# A nanobody on the surface of a clostridial cupin

The nanobody covers a patch of short strands and neighboring loops on a cupin domain-containing protein from Clostridia. The strands offer small nonpolar side chains, while the loops present amides, carboxylates and exposed backbone. The binder reaches this surface mainly through CDR2 and CDR3.

Target sequence: MACYVKKSDVKKVVSGHGHGSWPMLGENQGCTNGCAAGISYYSSCDYTPAAVHDDQEGFYVISGKGRARIGEEEFELVPDMAFIAPAGTEHQMKSDNADEPVVVFWFHAQA

Starting nanobody: QVQLVESGGGPVEAGGSLRLSCAASGRTLDDLTLAWFRQAPGKEREFLSVLRPAYQYTSIADSVKGRFTMSRDPAKITVYLQMNGLKPEDTAVYYCAARDTKIQLRSRVPSNYDDWGQGTQVTVSS

Predicted starting complex, target first:
């Protein structure tokens, strides 16, 4: 069981609405207790459908500019910022420019 | 639509173990989020565990953590619930449930699942 993986070796999951994910770190890399991490992009200039999880999801913006809605908060996304969707909190993202998707690293952690 | 068939339930003595199986047909497991729930008499359905194969992700409820484990058979379309250290309070009907993995809704809420098995009875005697 290798503790590492290259994104190019990960099967992409396309969710639609300009949103896709590479689930990179998971059980195959030795993650336990709901630990997971990966890369996602948001290319639509319309907000994605609301997502909500039973655990916490943290994000770090790698590239692109856009906006996020996390519960009742709405804010600008820029590179080098981090934010979190607490457990049970809806989150939505969009890009300001379809040619420059918002790209994030994300992680999940038990609440 | 996916069809789910649970098996492996039955009587067991306290402290014993059982492995429940859920055979899924109609869709590949990688397209699904699968969960185990149980329902004791007079109680609401209780979330036990969820598996998202495409995300390599498993989560287990605190109430059974350390005793129950959810897994899949890599060669088959089957998911499992391994139950160890069984107690009389684990007596319930155990259900397998599924939904499309692209739908990002809470896994602990029974109404968020589209397909359910018929259930398998687990009875733990003192």
């Amino acid at each position: 069981m290798a503790c590492y993986v290259k994104k190019s070796d990960v099967k992409k999951v396309v969710s639609g609405h300009g949103h896709g994910s590479w689930p990179m770190l998971g059980e195959n890399q030795g993650c336990t207790n709901g630990c997971a991490a990966g890369i996602s992009y948001y290319s639509s200039c319309d907000y994605t459908p609301a997502a909500v999880h039973d655990d916490q999801e943290g994000f770090y913006v790698i590239s692109g500019k856009g906006r996020a809605r996390i519960g009742e908060e709405e804010f600008e996304l820029v590179p080098d910022m981090a934010f979190i969707a607490p457990a049970g909190t809806e989150h939505q993202m969009k890009s300001d420019n379809a040619d420059e998707p918002v790209v994030v690293f994300w992680f999940h952690a038990q609440a | 639509q996916v069809q789910l068939v649970e098996s492996g339930g039955g009587p067991v003595e306290a402290g014993g173990s059982l492995r429940l199986s859920c055979a899924a047909s109609g869709r590949t497991l990688d397209d699904l989020t699968l969960a185990w729930f149980r329902q004791a008499p007079g109680k609401e359905r209780e979330f036990l565990s969820v598996l998202r194969p495409a995300y390599q992700y498993t989560s287990i409820a605190d109430s059974v953590k350390g005793r129950f484990t959810m897994s899949r058979d890599p060669a088959k379309i089957t998911v499992y619930l391994q139950m160890n250290g069984l107690k009389p309070e684990d007596t319930a009907v155990y259900y397998c449930a599924a939904r499309d993995t692209k739908i990002q809704l809470r896994s602990r809420v029974p109404s968020n699942y589209d397909d359910w098995g018929q259930g398998t009875q687990v009875t733990v005697s003192s």

Every structure and outcome here comes from prediction, and none from measurement. Numbering runs sequentially along each chain rather than following an antibody scheme. Substitutions are always in the binder, and target residues are labelled as such. Each design is compared with the baseline, the best design so far.

## Where CDR2 and CDR3 meet the target

Q: What does T58N/R108W do to the starting design?

A: It ranks far lower, with no reliable placement on the target. In the baseline, T58 hydrogen-bonds to target E27, and R108 lies against target D54, bonding to it through the backbone. Tryptophan may suit that acidic neighbor poorly, but either substitution could be responsible.

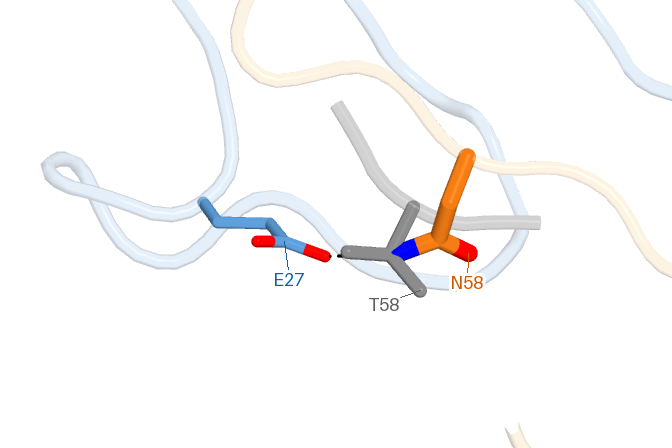
T58N beside target E27, with the old side chain gray, the new one orange and the target blue. Only one of the repeated predictions is pictured each time, with dashes for its possible hydrogen bonds; the discussion ignores those that don't recur across predictions.

Q: How does Y55D/R106Y fare?

A: The result is a large predicted loss, and the pose becomes uncertain. Y55 rests on target V13 and P23, a nonpolar surface that offers aspartate no charge partner. R106 forms a salt bridge with target D54, which tyrosine cannot make. The two effects cannot be separated.

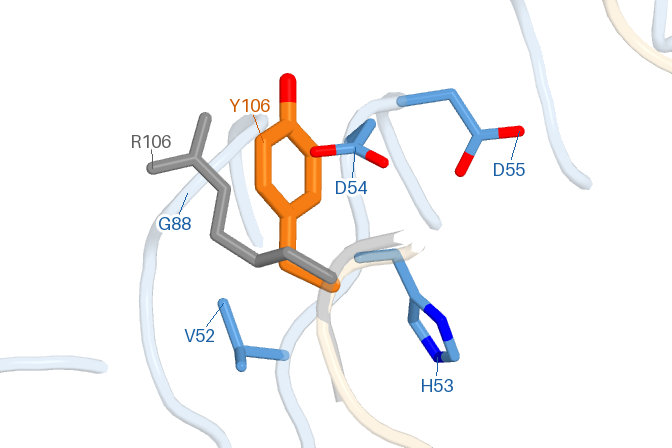
R106Y laid onto the earlier pose, near target V52, H53 and D54.

## CDR2 along the target's strands and loops

Q: What happens with A54H/Y55Q?

A: The pair is computed to be strongly unfavorable, leaving no trustworthy pose. A54 only grazes target V13 and P23, where Y55 packs. Histidine may crowd this spot, and glutamine may cover it less well than a ring does.

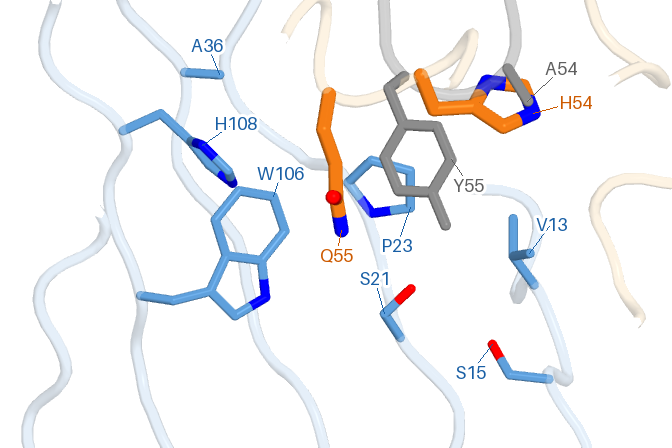
A54H/Y55Q near target V13, S21 and P23.

Q: What about Y55D/Y57F?

A: This design ranks much lower and has no dependable pose. Besides placing a charge by target V13 and P23, it removes the Y57 hydroxyl. The baseline's Y57 packs on target G34 and hydrogen-bonds to target D55, and phenylalanine could keep only the packing.

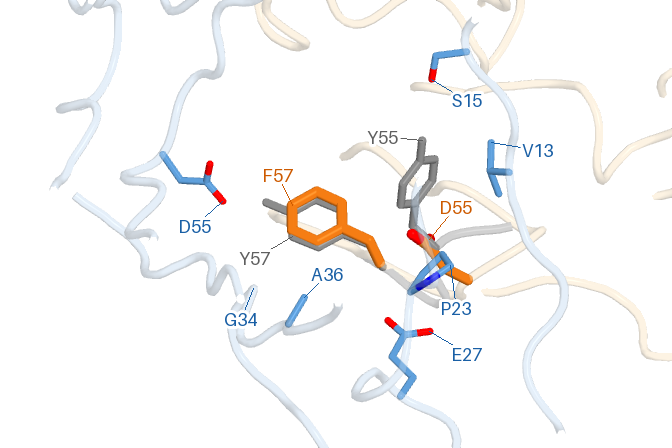
Y55D/Y57F laid onto the earlier pose, near target V13, P23, G34 and D55.

Q: What is the effect of Q56N?

A: It is predicted to diminish binding. Q56 makes a web of hydrogen bonds with target P23, E27, N28 and Q29, and packs on target G26 and N28. The shorter asparagine keeps much of this but no longer reaches the target P23 backbone.

The T58 backbone bond to target E27 and the Q104 bond to target H53 also disappear, while binder D62 and K65 gain bonds to target Q110. This suggests a small shift of the whole binder.

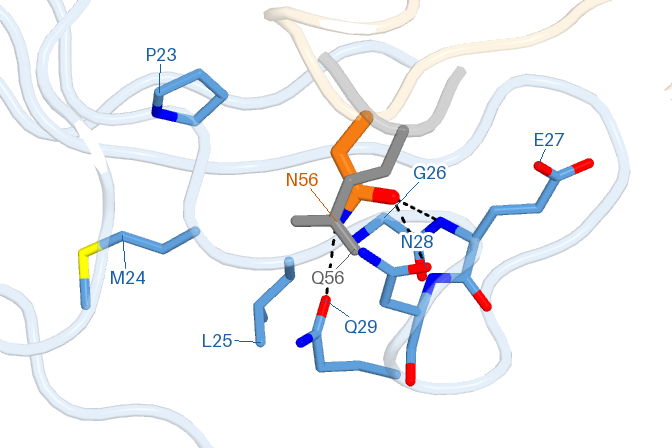
Q56N among target P23, G26, E27, N28 and Q29.

Q: How does Y55H compare?

A: It is predicted to destabilize the complex severely, with no convincing pose. This single substitution isolates position 55. Histidine is aromatic but smaller and more polar than tyrosine, so target V13 and P23 appear to need a broader, more hydrophobic ring.

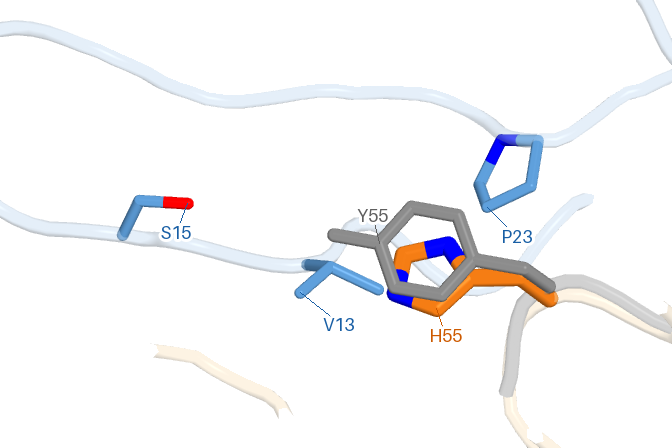
Y55H laid onto the earlier pose, by target V13, S15 and P23.

## The loops around target E27, D54 and Q110

Q: What comes of S59Y/R106Q?

A: The design ranks higher and becomes the baseline. Y59 keeps the hydrogen bond that serine made to target Q110 and adds packing against it. Q106 gives up the salt bridge to target D54, but lies along target V52, H53 and D54 and pairs backbone to backbone with target V52.

Q104 loses its bond to target H53. A closer fit plausibly outweighs the losses, though neither substitution can take the credit alone.

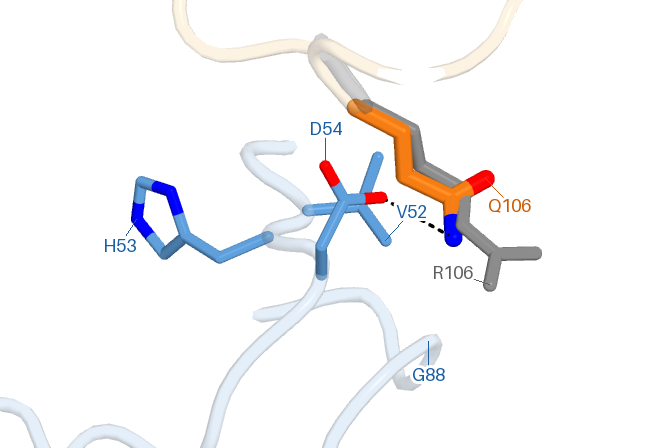
R106Q against target V52, H53 and D54.

Q: On this baseline, what does Q56Y/Q106N do?

A: A large predicted loss follows, and the binder cannot be placed with confidence. Tyrosine lacks the amide that Q56 presents to the target loop around N28, and it may be too bulky. Asparagine shortens the side chain lying along target V52 to D54. Either could matter.

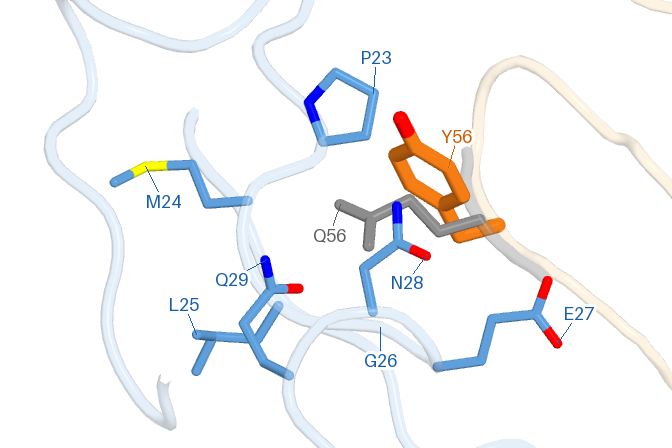
Q56Y by target P23, E27, N28 and Q29.

Q: And Q56N/T58D?

A: The combination is computed to be highly unfavorable, with no reliable pose. It shortens Q56 and puts a carboxylate where T58 hydrogen-bonds to target E27. Repulsion between the acids is a likely contributor, although T58D is not tested alone.

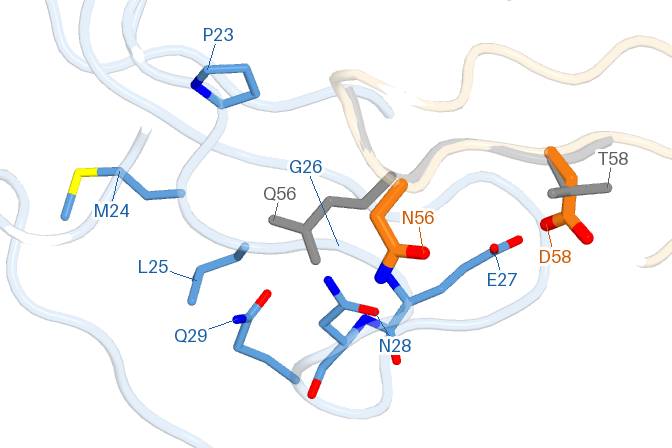
Q56N/T58D laid onto the earlier pose, near target E27, N28 and Q29.

Q: Where does Y59F/R108Y land?

A: It ranks far lower. F59 still packs on target Q110 but cannot hydrogen-bond to it. Y108 still touches target D54, yet loses both the backbone bond and the salt bridge that R108 makes in this baseline.

S107 gains a bond to target D54, while Q106 loses its backbone pairing with target V52. Packing alone seems a poor replacement for these polar contacts.

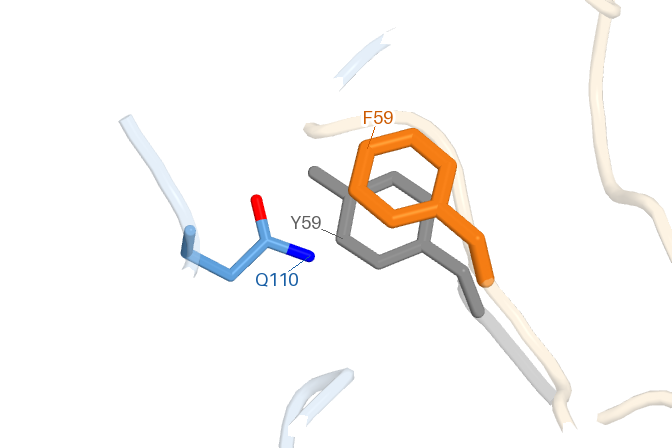
Y59F beside target Q110.

## The V13 and P23 patch and the loops beyond

Q: What does Y55T/S107Y change?

A: It is predicted to diminish binding sharply. T55 touches target P23 but no longer reaches target V13, while Y107 preserves the backbone bond to target D54. Q56 loses bonds to target P23 and Q29, and T58 loses its backbone bond to target E27, although Q104 gains one to target S15. The pattern suggests that CDR2 loosens, but it does not clear S107Y of blame.

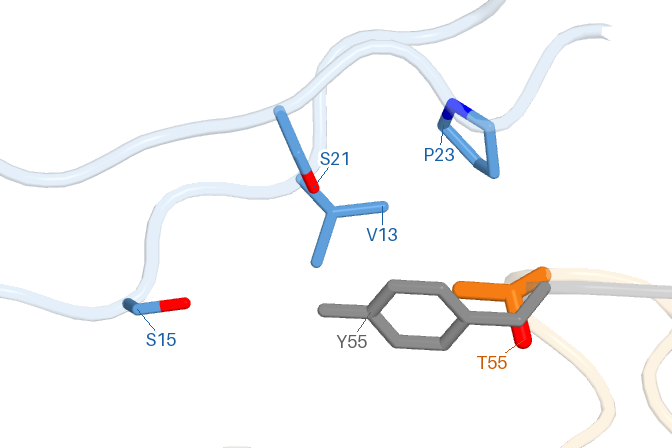
Y55T near target V13, S21 and P23.

Q: How does Y55V/Q56H perform?

A: This pair ranks much lower, and its pose is unresolved. Valine is hydrophobic but probably too short to cover target V13 and P23 as tyrosine does. A rigid histidine may also fail to reproduce the Q56 bonds around target N28.

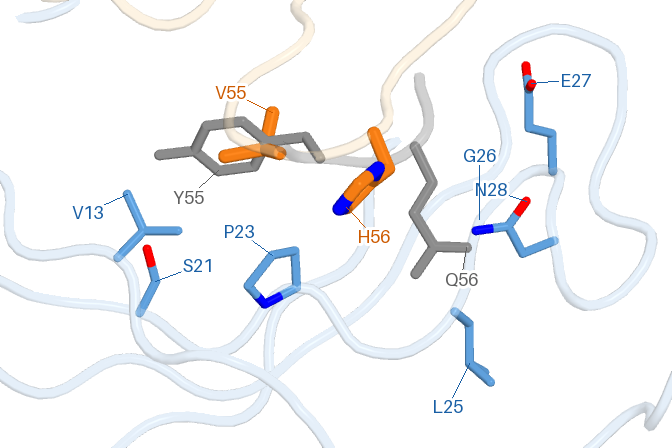
Y55V/Q56H near target V13, P23, E27 and N28.

Q: What is the outcome of Q106W?

A: It is computed to be unfavorable. The tryptophan packs on target V52 and G88 and hydrogen-bonds to target D54, but the backbone pairing with target V52 is gone.

CDR2 changes too. Y57 gains packing on target D55 and H108, and Y59 on target D54, while bonds from Q56 to target P23, T58 to target E27 and Y59 to target Q110 are lost. The large ring may push the binder out of register.

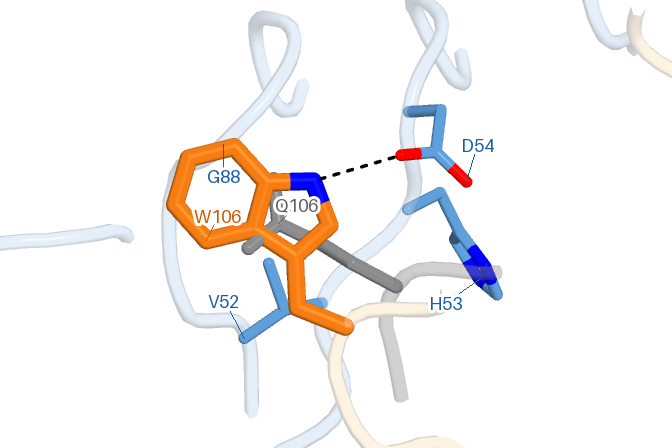
Q106W near target V52, D54 and G88.

Q: What does Q56N do now that Y59 and Q106 are present?

A: It ranks about level, and the baseline keeps Q56. Asparagine again misses the target P23 backbone, but it bonds to target E27, N28 and Q29. The Y57 bond to target D55, the T58 backbone bond to target E27 and Q104 packing on target H53 all lapse. The contacts do not clearly explain why the substitution costs less here.

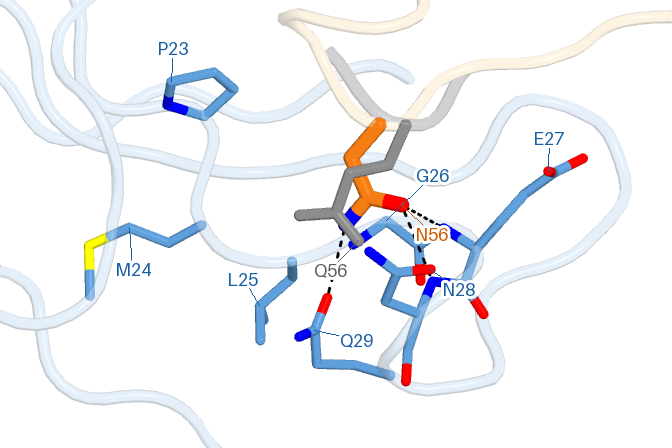
Q56N among target P23, E27, N28 and Q29.

Q: What follows from A54G/Y57F?

A: The pair is predicted to destabilize the complex greatly, and no credible pose emerges. Glycine removes a methyl group that just brushes target V13 and P23, and may make CDR2 more flexible. Phenylalanine cannot bond to target D55. The previous design lost that bond without penalty, so it is unlikely to be the whole explanation.

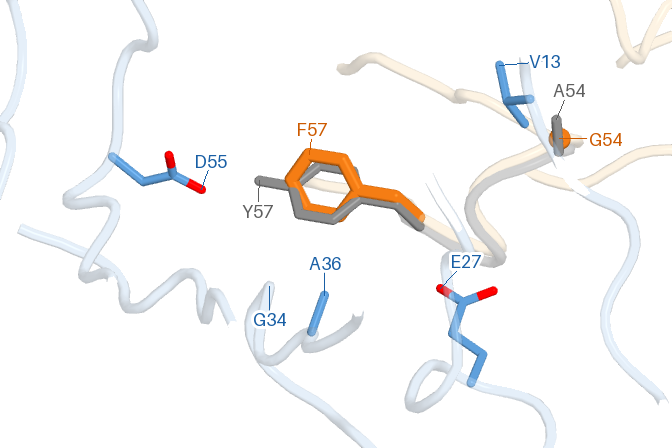
A54G/Y57F near target V13, G34 and D55.

Q: How does Y55W/T58K compare with the baseline?

A: It is predicted to boost binding, and both substitutions carry forward. W55 keeps the packing on target V13 and P23 and extends it to target S21 and W106. K58 replaces threonine's hydrogen bonds to target E27 with packing and a salt bridge. Wider coverage and complementary charge both make chemical sense, but their shares are unknown.

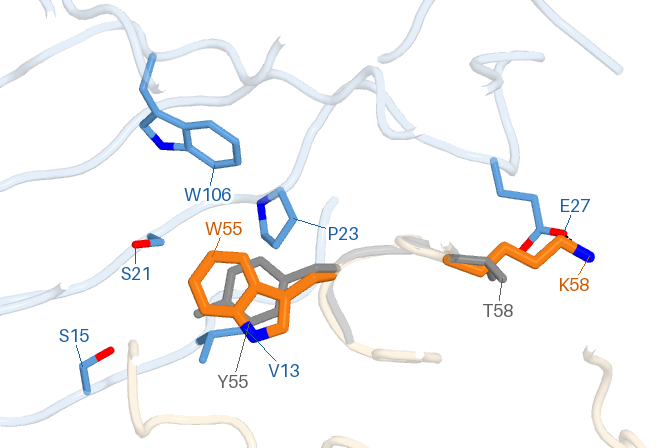
Y55W/T58K with target V13, S21, P23, E27 and W106.

Q: What does S107K do?

A: It gives a predicted gain and is kept. Position 107 makes the same backbone bond to target D54 as before. Elsewhere, Y59 gains packing on target N33, Q104 bonds to target S15 and R108 bonds to target Q110, while K58 and Q104 lose packing on target E27 and H53, respectively.

A positive charge near target D54 may help, but lysine forms no salt bridge, so the benefit may be indirect.

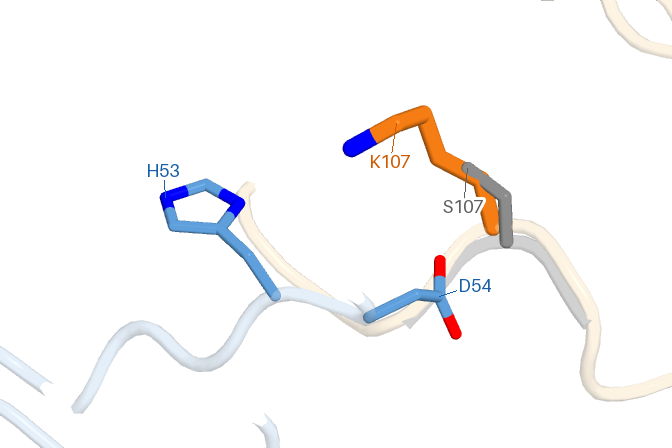
S107K beside target H53 and D54.

## The whole interface

The best design carries Y55W/T58K/S59Y/R106Q/S107K. It ranks far higher than the start, and its interface is predicted with confidence.

Final nanobody: QVQLVESGGGPVEAGGSLRLSCAASGRTLDDLTLAWFRQAPGKEREFLSVLRPAWQYKYIADSVKGRFTMSRDPAKITVYLQMNGLKPEDTAVYYCAARDTKIQLQKRVPSNYDDWGQGTQVTVSS

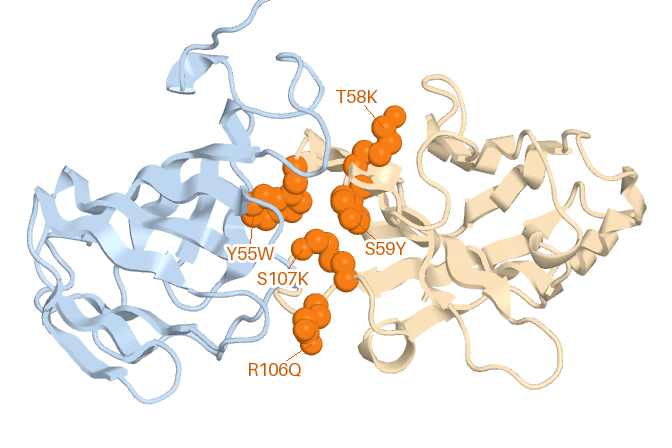
The final complex, with the target pale blue, the binder pale orange and the side chains that differ from the start as orange spheres.

In CDR2, the predictions favor a large aromatic side chain at binder position 55, covering target V13 and P23. Glutamine at 56 supplies hydrogen bonds around target N28, with asparagine tolerated in only one background. The favored design also has Y57 on target G34, K58 paired with target E27, and Y59 against target N33 and Q110. Framework K65 adds a bond to target N33.

In CDR3, the predictions favor Q104 and Q106 pairing with the target V52 backbone, followed by the basic K107 and R108 beside target D54.

They argue against a smaller or more polar residue at 55 and against tryptophan at 106. On weaker evidence from paired substitutions, they also disfavor rings at 56 or 108, an acid at 58, changes to A54, and phenylalanine at 57 or 59.